Student: The target is a DUF3791 domain-containing protein from Bacillota: MNKKSEIVFMQVRLLRLASEEWHMPIQKVNILFDQYGILKFIEDCYDVFHMEGDYAVFDEIKTLLKNKGVDVSAEII

The starting nanobody, numbered sequentially along its chain, is: QVQLVESGGGLVQAGASLRLSCAASGSISGPDYDVLGWYRQAPGKQRELVAAIFSPRPRTNYADSVKGRFTISRDRAKNMVYLQMNSLKPEDTAVYYCNFSSLDGGKSSSSWGQGTQVTVSS

Backbone model:
């Protein structure tokens, strides 16, 4: 099966999870994830992140962004 | 740039133990996030993840085929990652690779070692 398609599906699922939880348009989430290298990192670590599952990876993304001083919890578009 | 060198492979009988080591020549701490992993590739098969250890929130994850037999660990002071392999089986025969993947300053990078051969005879 095509691993590149699986990677894209995971990236999209994580973008959607973030968009829904943060009440942020998905285009803005995409810009944010790209700015912090998150999309490429999901690609580079797909084998590991696939094993972890979407919610666990999203928790790591939230922690990473919080540690970088990014406050998404109150962000309304 | 992080450079990785694996060691500790060899020829052993089924049921034996081996400990693989992965030495990093640069810093493997300090990025925003990193994942250190052991992968393996048997002849004619795709490379597969065996075990991973995460930072800064430490946790481990294992392929189902090695759970309970293999243990990944990290010594940050020595820049070392280990794979303790117990109860080895012929199907564990493969070249084992260490990988360091990191996210730092918005940039993702991934480095691989050269591999170390593990052969398990029946």
């Amino acid at each position: 099966m095509n691993k590149k398609s699986e990677i894209v599906f995971m990236q999209v699922r994580l973008l959607r999870l973030a968009s829904e939880e943060w009440h942020m348009p998905i285009q803005k989430v995409n810009i944010l994830f790209d700015q912090y290298g998150i999309l490429k990192f999901i690609e580079d670590c797909y084998d590991v992140f696939h094993m972890e599952g979407d919610y666990a990876v999203f928790d790591e993304i939230k922690t990473l962004l919080k540690n970088k001083g990014v406050d998404v919890s109150a962000e309304i578009i | 740039q992080v450079q990785l060198v694996e060691s500790g492979g060899g020829l052993v009988q089924a049921g034996a133990s081996l400990r693989l080591s992965c030495a990093a020549s640069g810093s493997i701490s300090g990025p925003d996030y990193d994942v250190l992993g052991w992968y393996r590739q048997a002849p004619g098969k795709q490379r597969e993840l065996v075990a991973a250890i995460f930072s800064p929130r430490p946790r481990t994850n294992y392929a189902d085929s090695v759970k309970g037999r293999f243990t990944i660990s990290r010594d940050r002071a020595k820049n070392m990652v280990y794979l303790q392999m117990n109860s080895l089986k012929p199907e564990d025969t493969a070249v084992y690779y260490c990988n360091f993947s990191s996210l730092d300053g918005g940039k993702s990078s991934s480095s691989w070692g050269q591999g170390t051969q593990v052969t398990v005879s029946s």

Tutor: The structures and binding effects we discuss are all computed predictions, not measurements.

Student: The binder's S110, in CDR3, has no steady contact with the target. If I introduce S110D, does predicted binding go down?

Tutor: Yes, it drops. The aspartate lies against the target's D44, and the two negative charges probably repel. The starting sequence remains the best design so far.

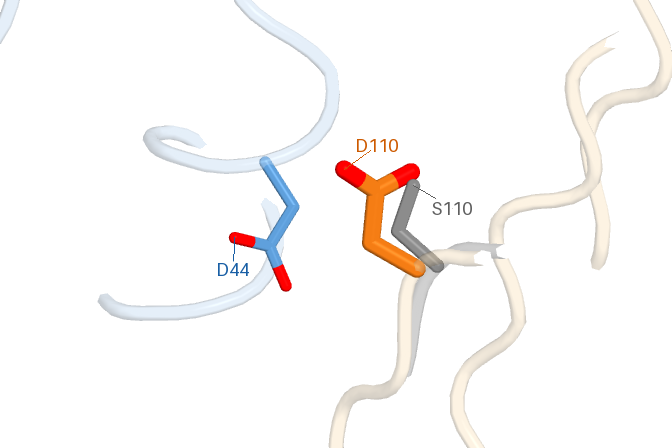
S110D is shown near the target's D44, with the old side chain gray, the new one orange and target residues blue. Only one of the repeated predictions is pictured each time, with dashes for its possible hydrogen bonds; the text counts only contacts that most of the models share.

Student: The binder's I28, in CDR1, also lacks a steady contact. Would I28F make modelled binding worse or better?

Tutor: Neither. Phenylalanine makes no lasting contact either, so its ring apparently has nothing to offer the interface. I28 stays.

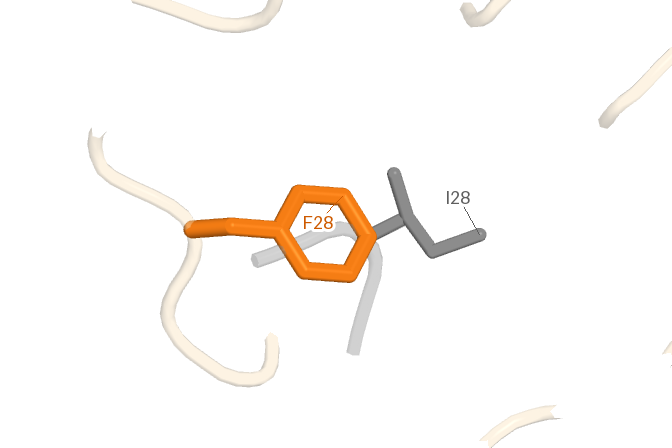
I28F is shown with the old binder laid onto the new pose and no target residue near enough to draw.

Student: N61, in the binder's CDR2, rests against the target's M51 and hydrogen-bonds to its E52. What's the predicted outcome of N61F?

Tutor: No meaningful shift. The ring still meets M51, but the hydrogen bond goes, and the binder's L49 loses touch with the target's D47 and M51. Nonpolar contact with methionine may offset those losses. N61 stays.

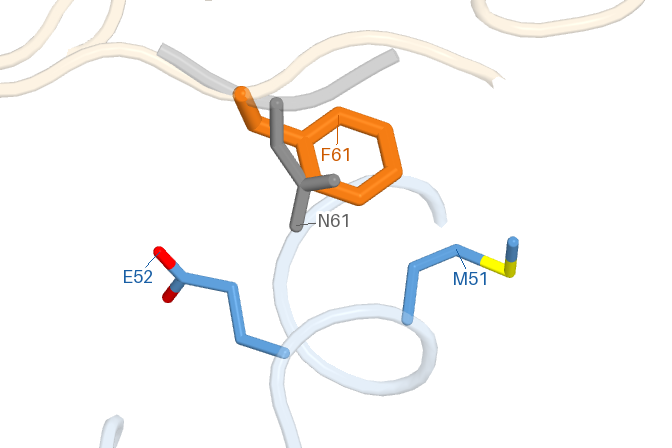
N61F is shown with the target's M51 and E52.

Student: The binder's D34, in CDR1, doesn't reliably touch the target. Is D34E bad news for predicted binding?

Tutor: No, good news: it rises, making this the best design so far. Glutamate has no steady contact either, but the neighboring V35 now reaches the target's F41 and F49. The longer side chain may help indirectly, by shifting how the loop sits.

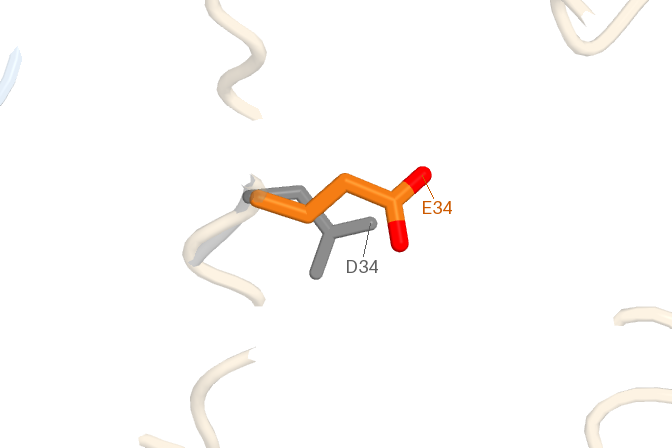
D34E is shown, with no target residue close enough to draw.

Student: With E34 in place, the binder's S110 grazes the target's D44. If I introduce S110D now, does computed binding go down?

Tutor: Yes, sharply, so S110 stays. This time the aspartate holds no steady contact. Repulsion from D44 could be keeping it away, though the contacts alone don't explain so large a loss.

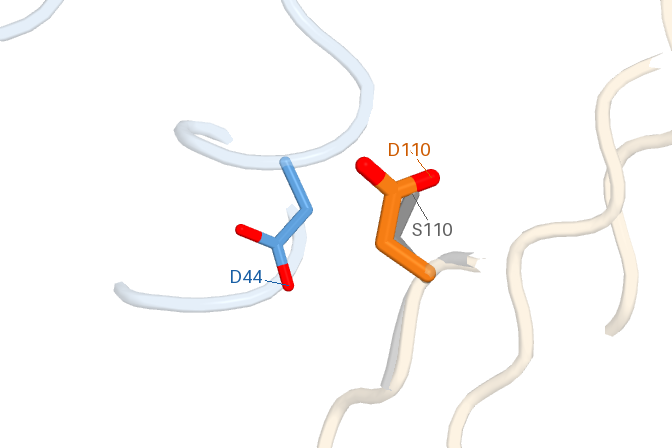
S110D is shown with the target's D44.

Student: L103, in the binder's CDR3, nestles against the target's G37, F41 and L64. Would L103F make predicted binding worse or better?

Tutor: Much worse, and L103 stays. No reliable bound arrangement emerges, so I can't describe new contacts. Both residues are hydrophobic, which suggests a problem of shape: a rigid ring may not fit where leucine does.

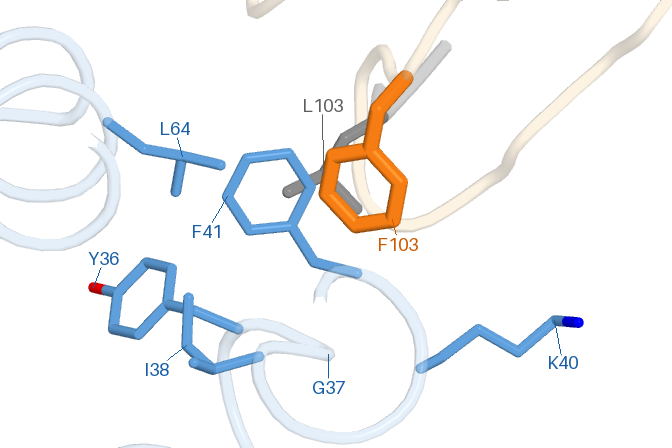
L103F is shown with the target's Y36, G37, I38, K40, F41 and L64.

Student: The binder's Y33, in CDR1, touches the target's F41, F49, E60 and L64, and hydrogen-bonds to E60. What does the model give for Y33S?

Tutor: A large improvement, and it becomes the best design so far. Serine keeps the F41 contact and the E60 hydrogen bond. The binder's F54 now reaches the target's F49, S110 settles against D44, and S108 gains a backbone hydrogen bond with K40. Meanwhile, the binder's V35 loses F41 and F49, and N61 loses its bond to E52. Perhaps the tyrosine is too bulky, and a smaller hydroxyl-bearing residue lets the other loops seat better.

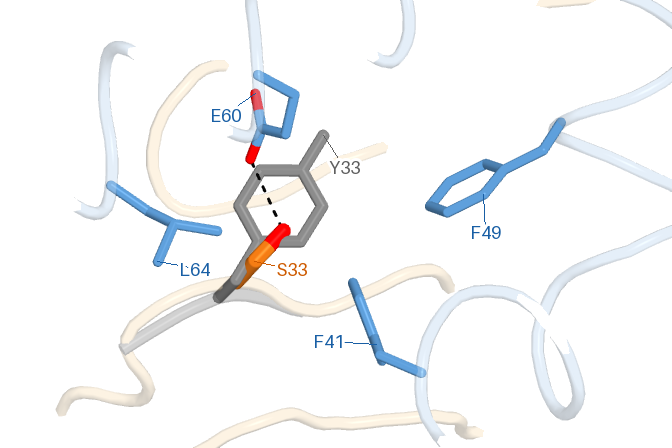
Y33S is shown with the target's F41, F49, E60 and L64.

Student: The binder's L103 still meets the target's G37, F41 and L64, and S110 lies against D44. Is L103E together with S110Y bad news for predicted binding?

Tutor: Yes, it suffers badly, and neither is kept. The model can't place this binder with confidence. Putting a charge into a hydrophobic patch is a plausible cause, but the bulky tyrosine could also contribute.

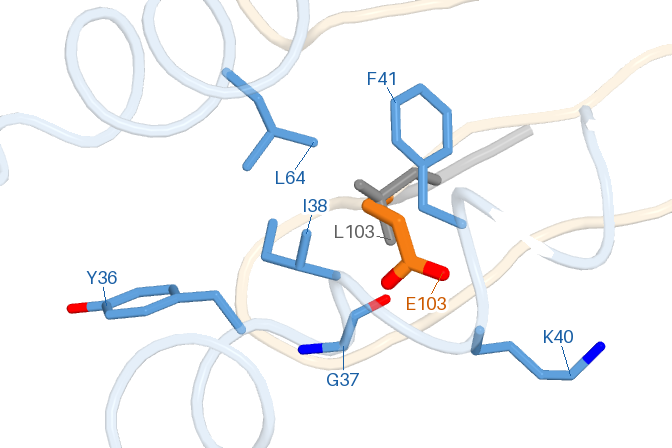
L103E is shown with the target's Y36, G37, I38, K40, F41 and L64.

Student: Back on the design carrying S33 and E34, L103 has those same partners. If I introduce L103F there, does modelled binding go down?

Tutor: Yes, steeply, again without a dependable bound structure. Removing the bulk at binder position 33 doesn't seem to make room for a ring here. L103 stays.

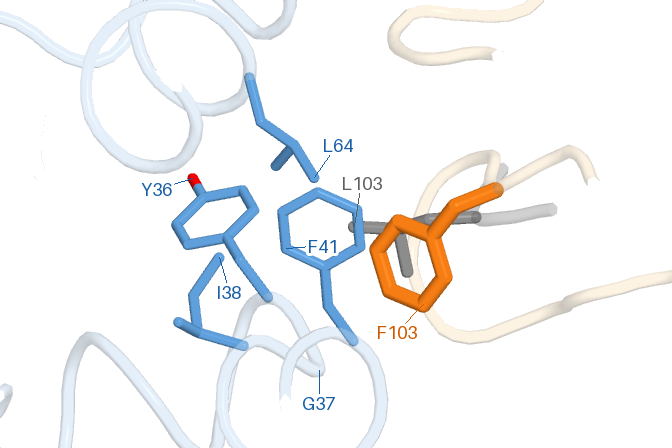
L103F is shown with the target's Y36, G37, I38, F41 and L64.

Student: The binder's F54, in CDR2, contacts the target's V48, F49 and E52, while S101, in CDR3, brushes F41, D44 and C45. Would F54R with S101V make predicted binding worse or better?

Tutor: Better, so both join the best design so far. Arginine forms salt bridges with the target's E52 and E60, while the binder's R59 gives up its bridge to E60. Valine sits more firmly against F41, D44 and C45. The binder's V35 also regains F49, Y39 hydrogen-bonds to D47, and N61 recovers its bond to E52. Charge pairing and nonpolar packing could each help, but this design can't separate them.

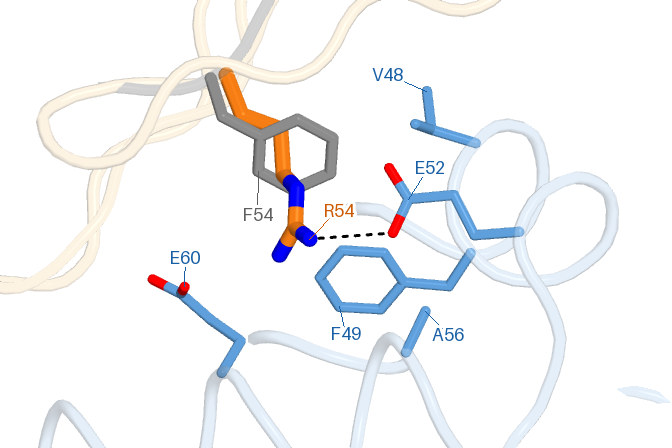
F54R is shown with the target's V48, F49, E52, A56 and E60.

Student: The binder's S110 still rests on the target's D44. What's the expected binding outcome of S110N?

Tutor: No real shift, so S110 stays. Asparagine keeps that contact. It is about the size of aspartate but uncharged, which supports charge as the likely trouble with S110D.

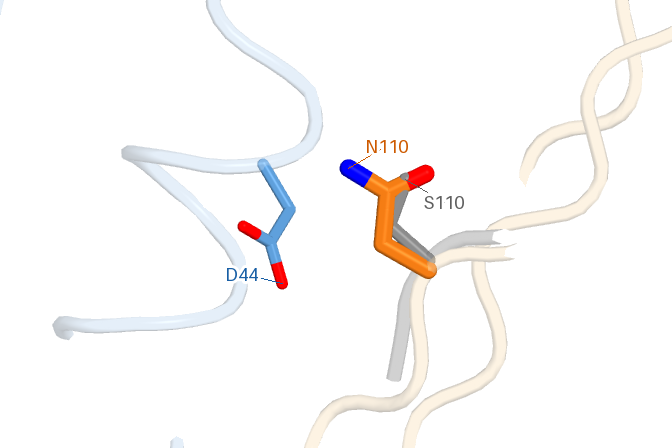
S110N is shown with the target's D44.

Student: The binder's D32, in CDR1, forms a salt bridge with the target's K68, and R54 bridges to E52 and E60. Is D32Q plus R54F bad news in the model?

Tutor: Yes, predicted binding falls heavily, and neither is kept. Glutamine loses hold of K68. Phenylalanine touches the target's V48, F49, E52 and E60 but can't form salt bridges. The binder's R59 bridges to E60 again, yet S33 loses its hydrogen bond there. Removing charge pairs at both sites probably hurts, though I can't divide the blame.

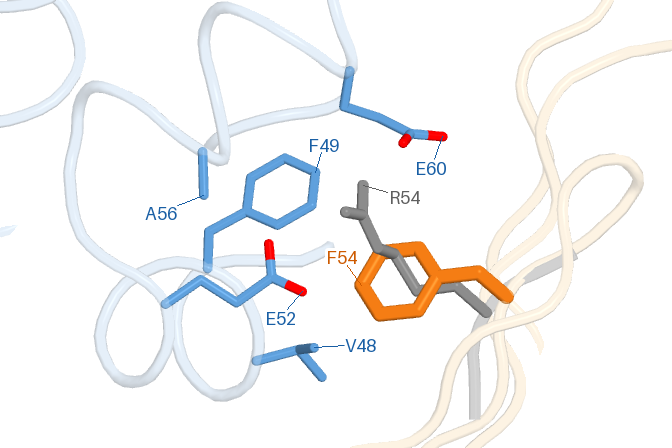
R54F is shown with the target's V48, F49, E52, A56 and E60.

Student: The binder's L103 still spans the target's G37, F41 and L64. If I introduce L103V, does predicted binding go down?

Tutor: Yes, by a lot, so leucine stays. Valine touches F41 and L64 but no longer G37. The binder's G106 gains a backbone hydrogen bond to G37, while V35 loses F49 and N61 loses its bond to E52. With both a larger and a smaller hydrophobic residue faring poorly, this spot seems to need leucine's particular shape.

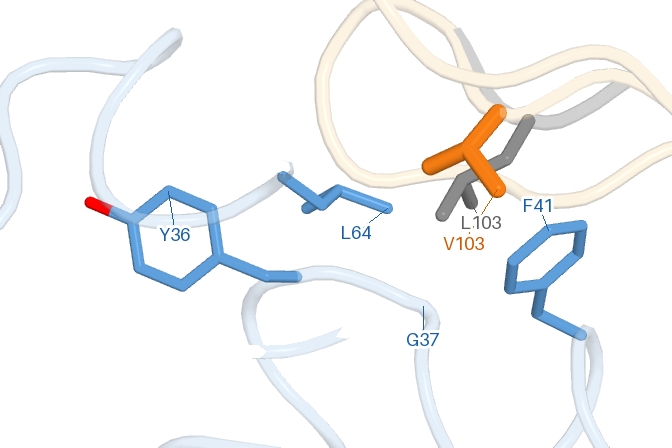
L103V is shown with the target's Y36, G37, F41 and L64.

Student: The binder's S102, in CDR3, only skims the target's F41. Would S102P make computed binding worse or better?

Tutor: Far worse, with no trustworthy complex to inspect. Proline restricts the backbone and removes its amide hydrogen, so it may distort the loop that positions V101 and L103. S102 stays.

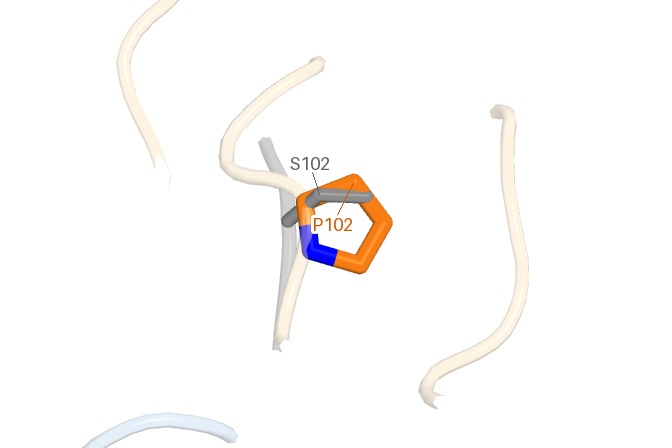
S102P is shown, with no target residue within drawing range.

Student: S108, in the binder's CDR3, lies against the target's K40 and F41 and hydrogen-bonds to D44. What's the predicted outcome of S108Y?

Tutor: A large reduction, so S108 stays. Tyrosine keeps K40 and the D44 bond but loses F41. The binder's L103 leaves L64 and picks up I38, V101 loses D44, and Y39 loses its bond to D47. Even with a new salt bridge from the binder's D104 to the target's K68, the ring's bulk probably pushes CDR3 into a poorer fit.

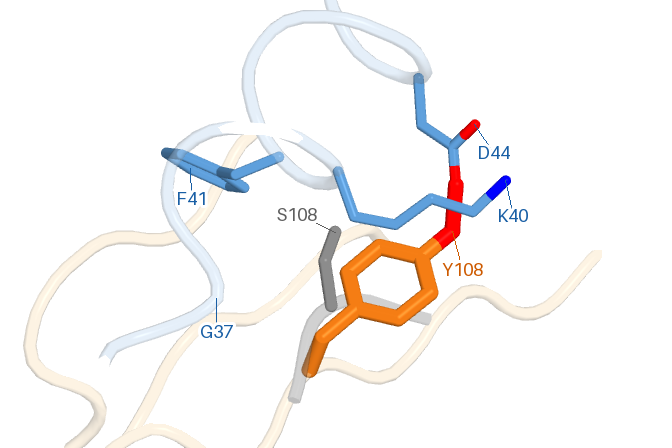
S108Y is shown with the target's G37, K40, F41 and D44.

Student: The binder's R54 pairs with the target's E52 and E60, and S109, in CDR3, just grazes D44. Is R54Y with S109T bad news for predicted binding?

Tutor: Yes, it suffers, and neither is kept. Threonine grazes D44 much as serine does. Tyrosine touches the target's V48, F49, E52 and E60 without salt bridges, and the binder loses its hydrogen bonds from S33 to E60 and from Y39 to D47. The ring may crowd the site, as R54F also comes with loss of the S33 bond, but S109T could contribute.

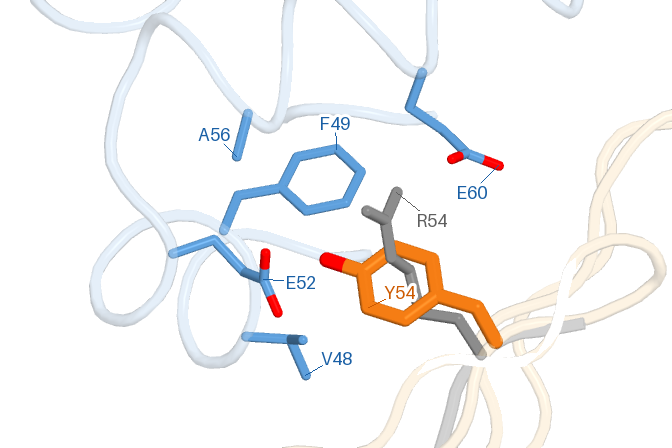
R54Y is shown with the target's V48, F49, E52, A56 and E60.

Student: Starting again from R54 and its bridges to the target's E52 and E60, if I introduce R54T alone, does modelled binding go down?

Tutor: No, it holds about steady, and R54 stays. Threonine makes only slight contact with E52, but the binder's R59 resumes its bridge to E60, which may compensate. So R54's salt bridges look dispensable. The gain from F54R with S101V may owe more to removing the ring, or to the valine.

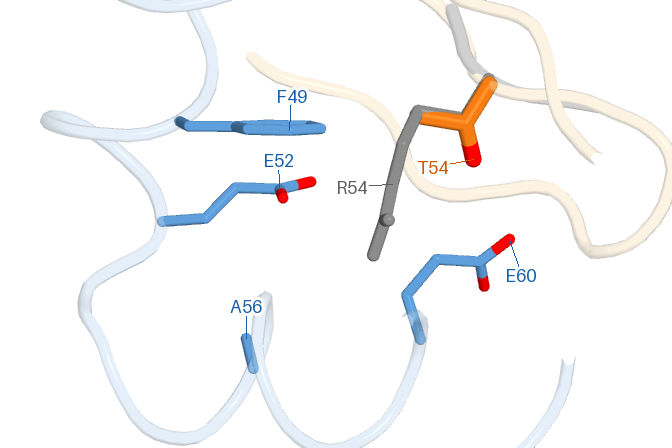
R54T is shown with the target's F49, E52, A56 and E60.

Student: The binder's N61 touches the target's M51 and E52 and hydrogen-bonds to E52. Would N61P make predicted binding worse or better?

Tutor: Worse, so N61 stays. Proline touches both residues but can't donate the hydrogen bond. The binder's Y39 also loses its bond to D47, though D32, R54 and R57 pick up the target's L64, F49 and D59, respectively. Since N61F gives up the E52 bond at little cost, proline's backbone constraint is the likelier cause.

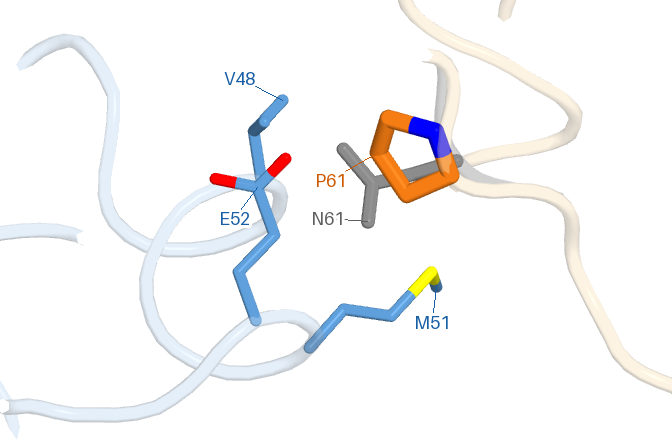
N61P is shown with the target's V48, M51 and E52.

Student: Which design comes out best overall?

Tutor: The one carrying Y33S, D34E, F54R and S101V. It has a confidently modelled interface and is predicted to bind far better than the start: QVQLVESGGGLVQAGASLRLSCAASGSISGPDSEVLGWYRQAPGKQRELVAAIRSPRPRTNYADSVKGRFTISRDRAKNMVYLQMNSLKPEDTAVYYCNFVSLDGGKSSSSWGQGTQVTVSS

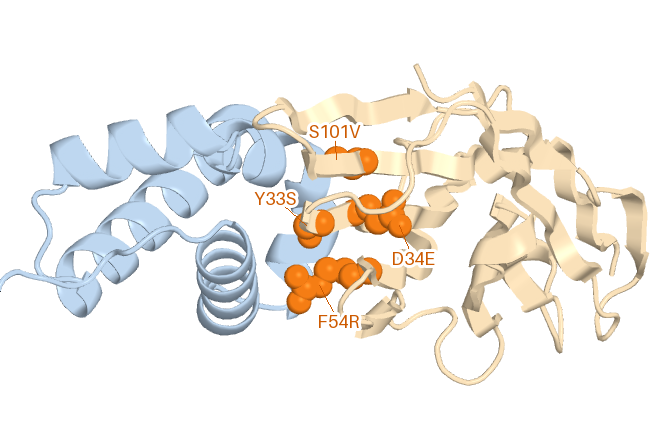
The final complex is shown with the target pale blue, the binder pale orange and the side chains that differ from the start as orange spheres.

Student: So what does this target want from a binder?

Tutor: The predictions favor closely fitted nonpolar side chains around the target's F41: leucine at binder position 103, also meeting G37 and L64, and possibly valine at 101. The binder's V35, L49 and A52 cover the target's V48, while Y39 bonds to D47, though none of these is varied here.

They favor serines at binder positions 33 and 108, hydrogen-bonding to the target's E60 and D44, and a small neutral residue at 110. Glutamate at 34 seems to help indirectly. The binder's R54, R57 and R59 complement the target's acidic E52 and E60, although threonine serves about as well at 54. The binder's D32 bridge to K68 looks worth keeping, but is never changed alone.

On the binder, the predictions argue against negative charge at 110, proline at 61 or 102, and rings at 33, 103, 108 and perhaps 54. Shortening L103 to valine is disfavored too.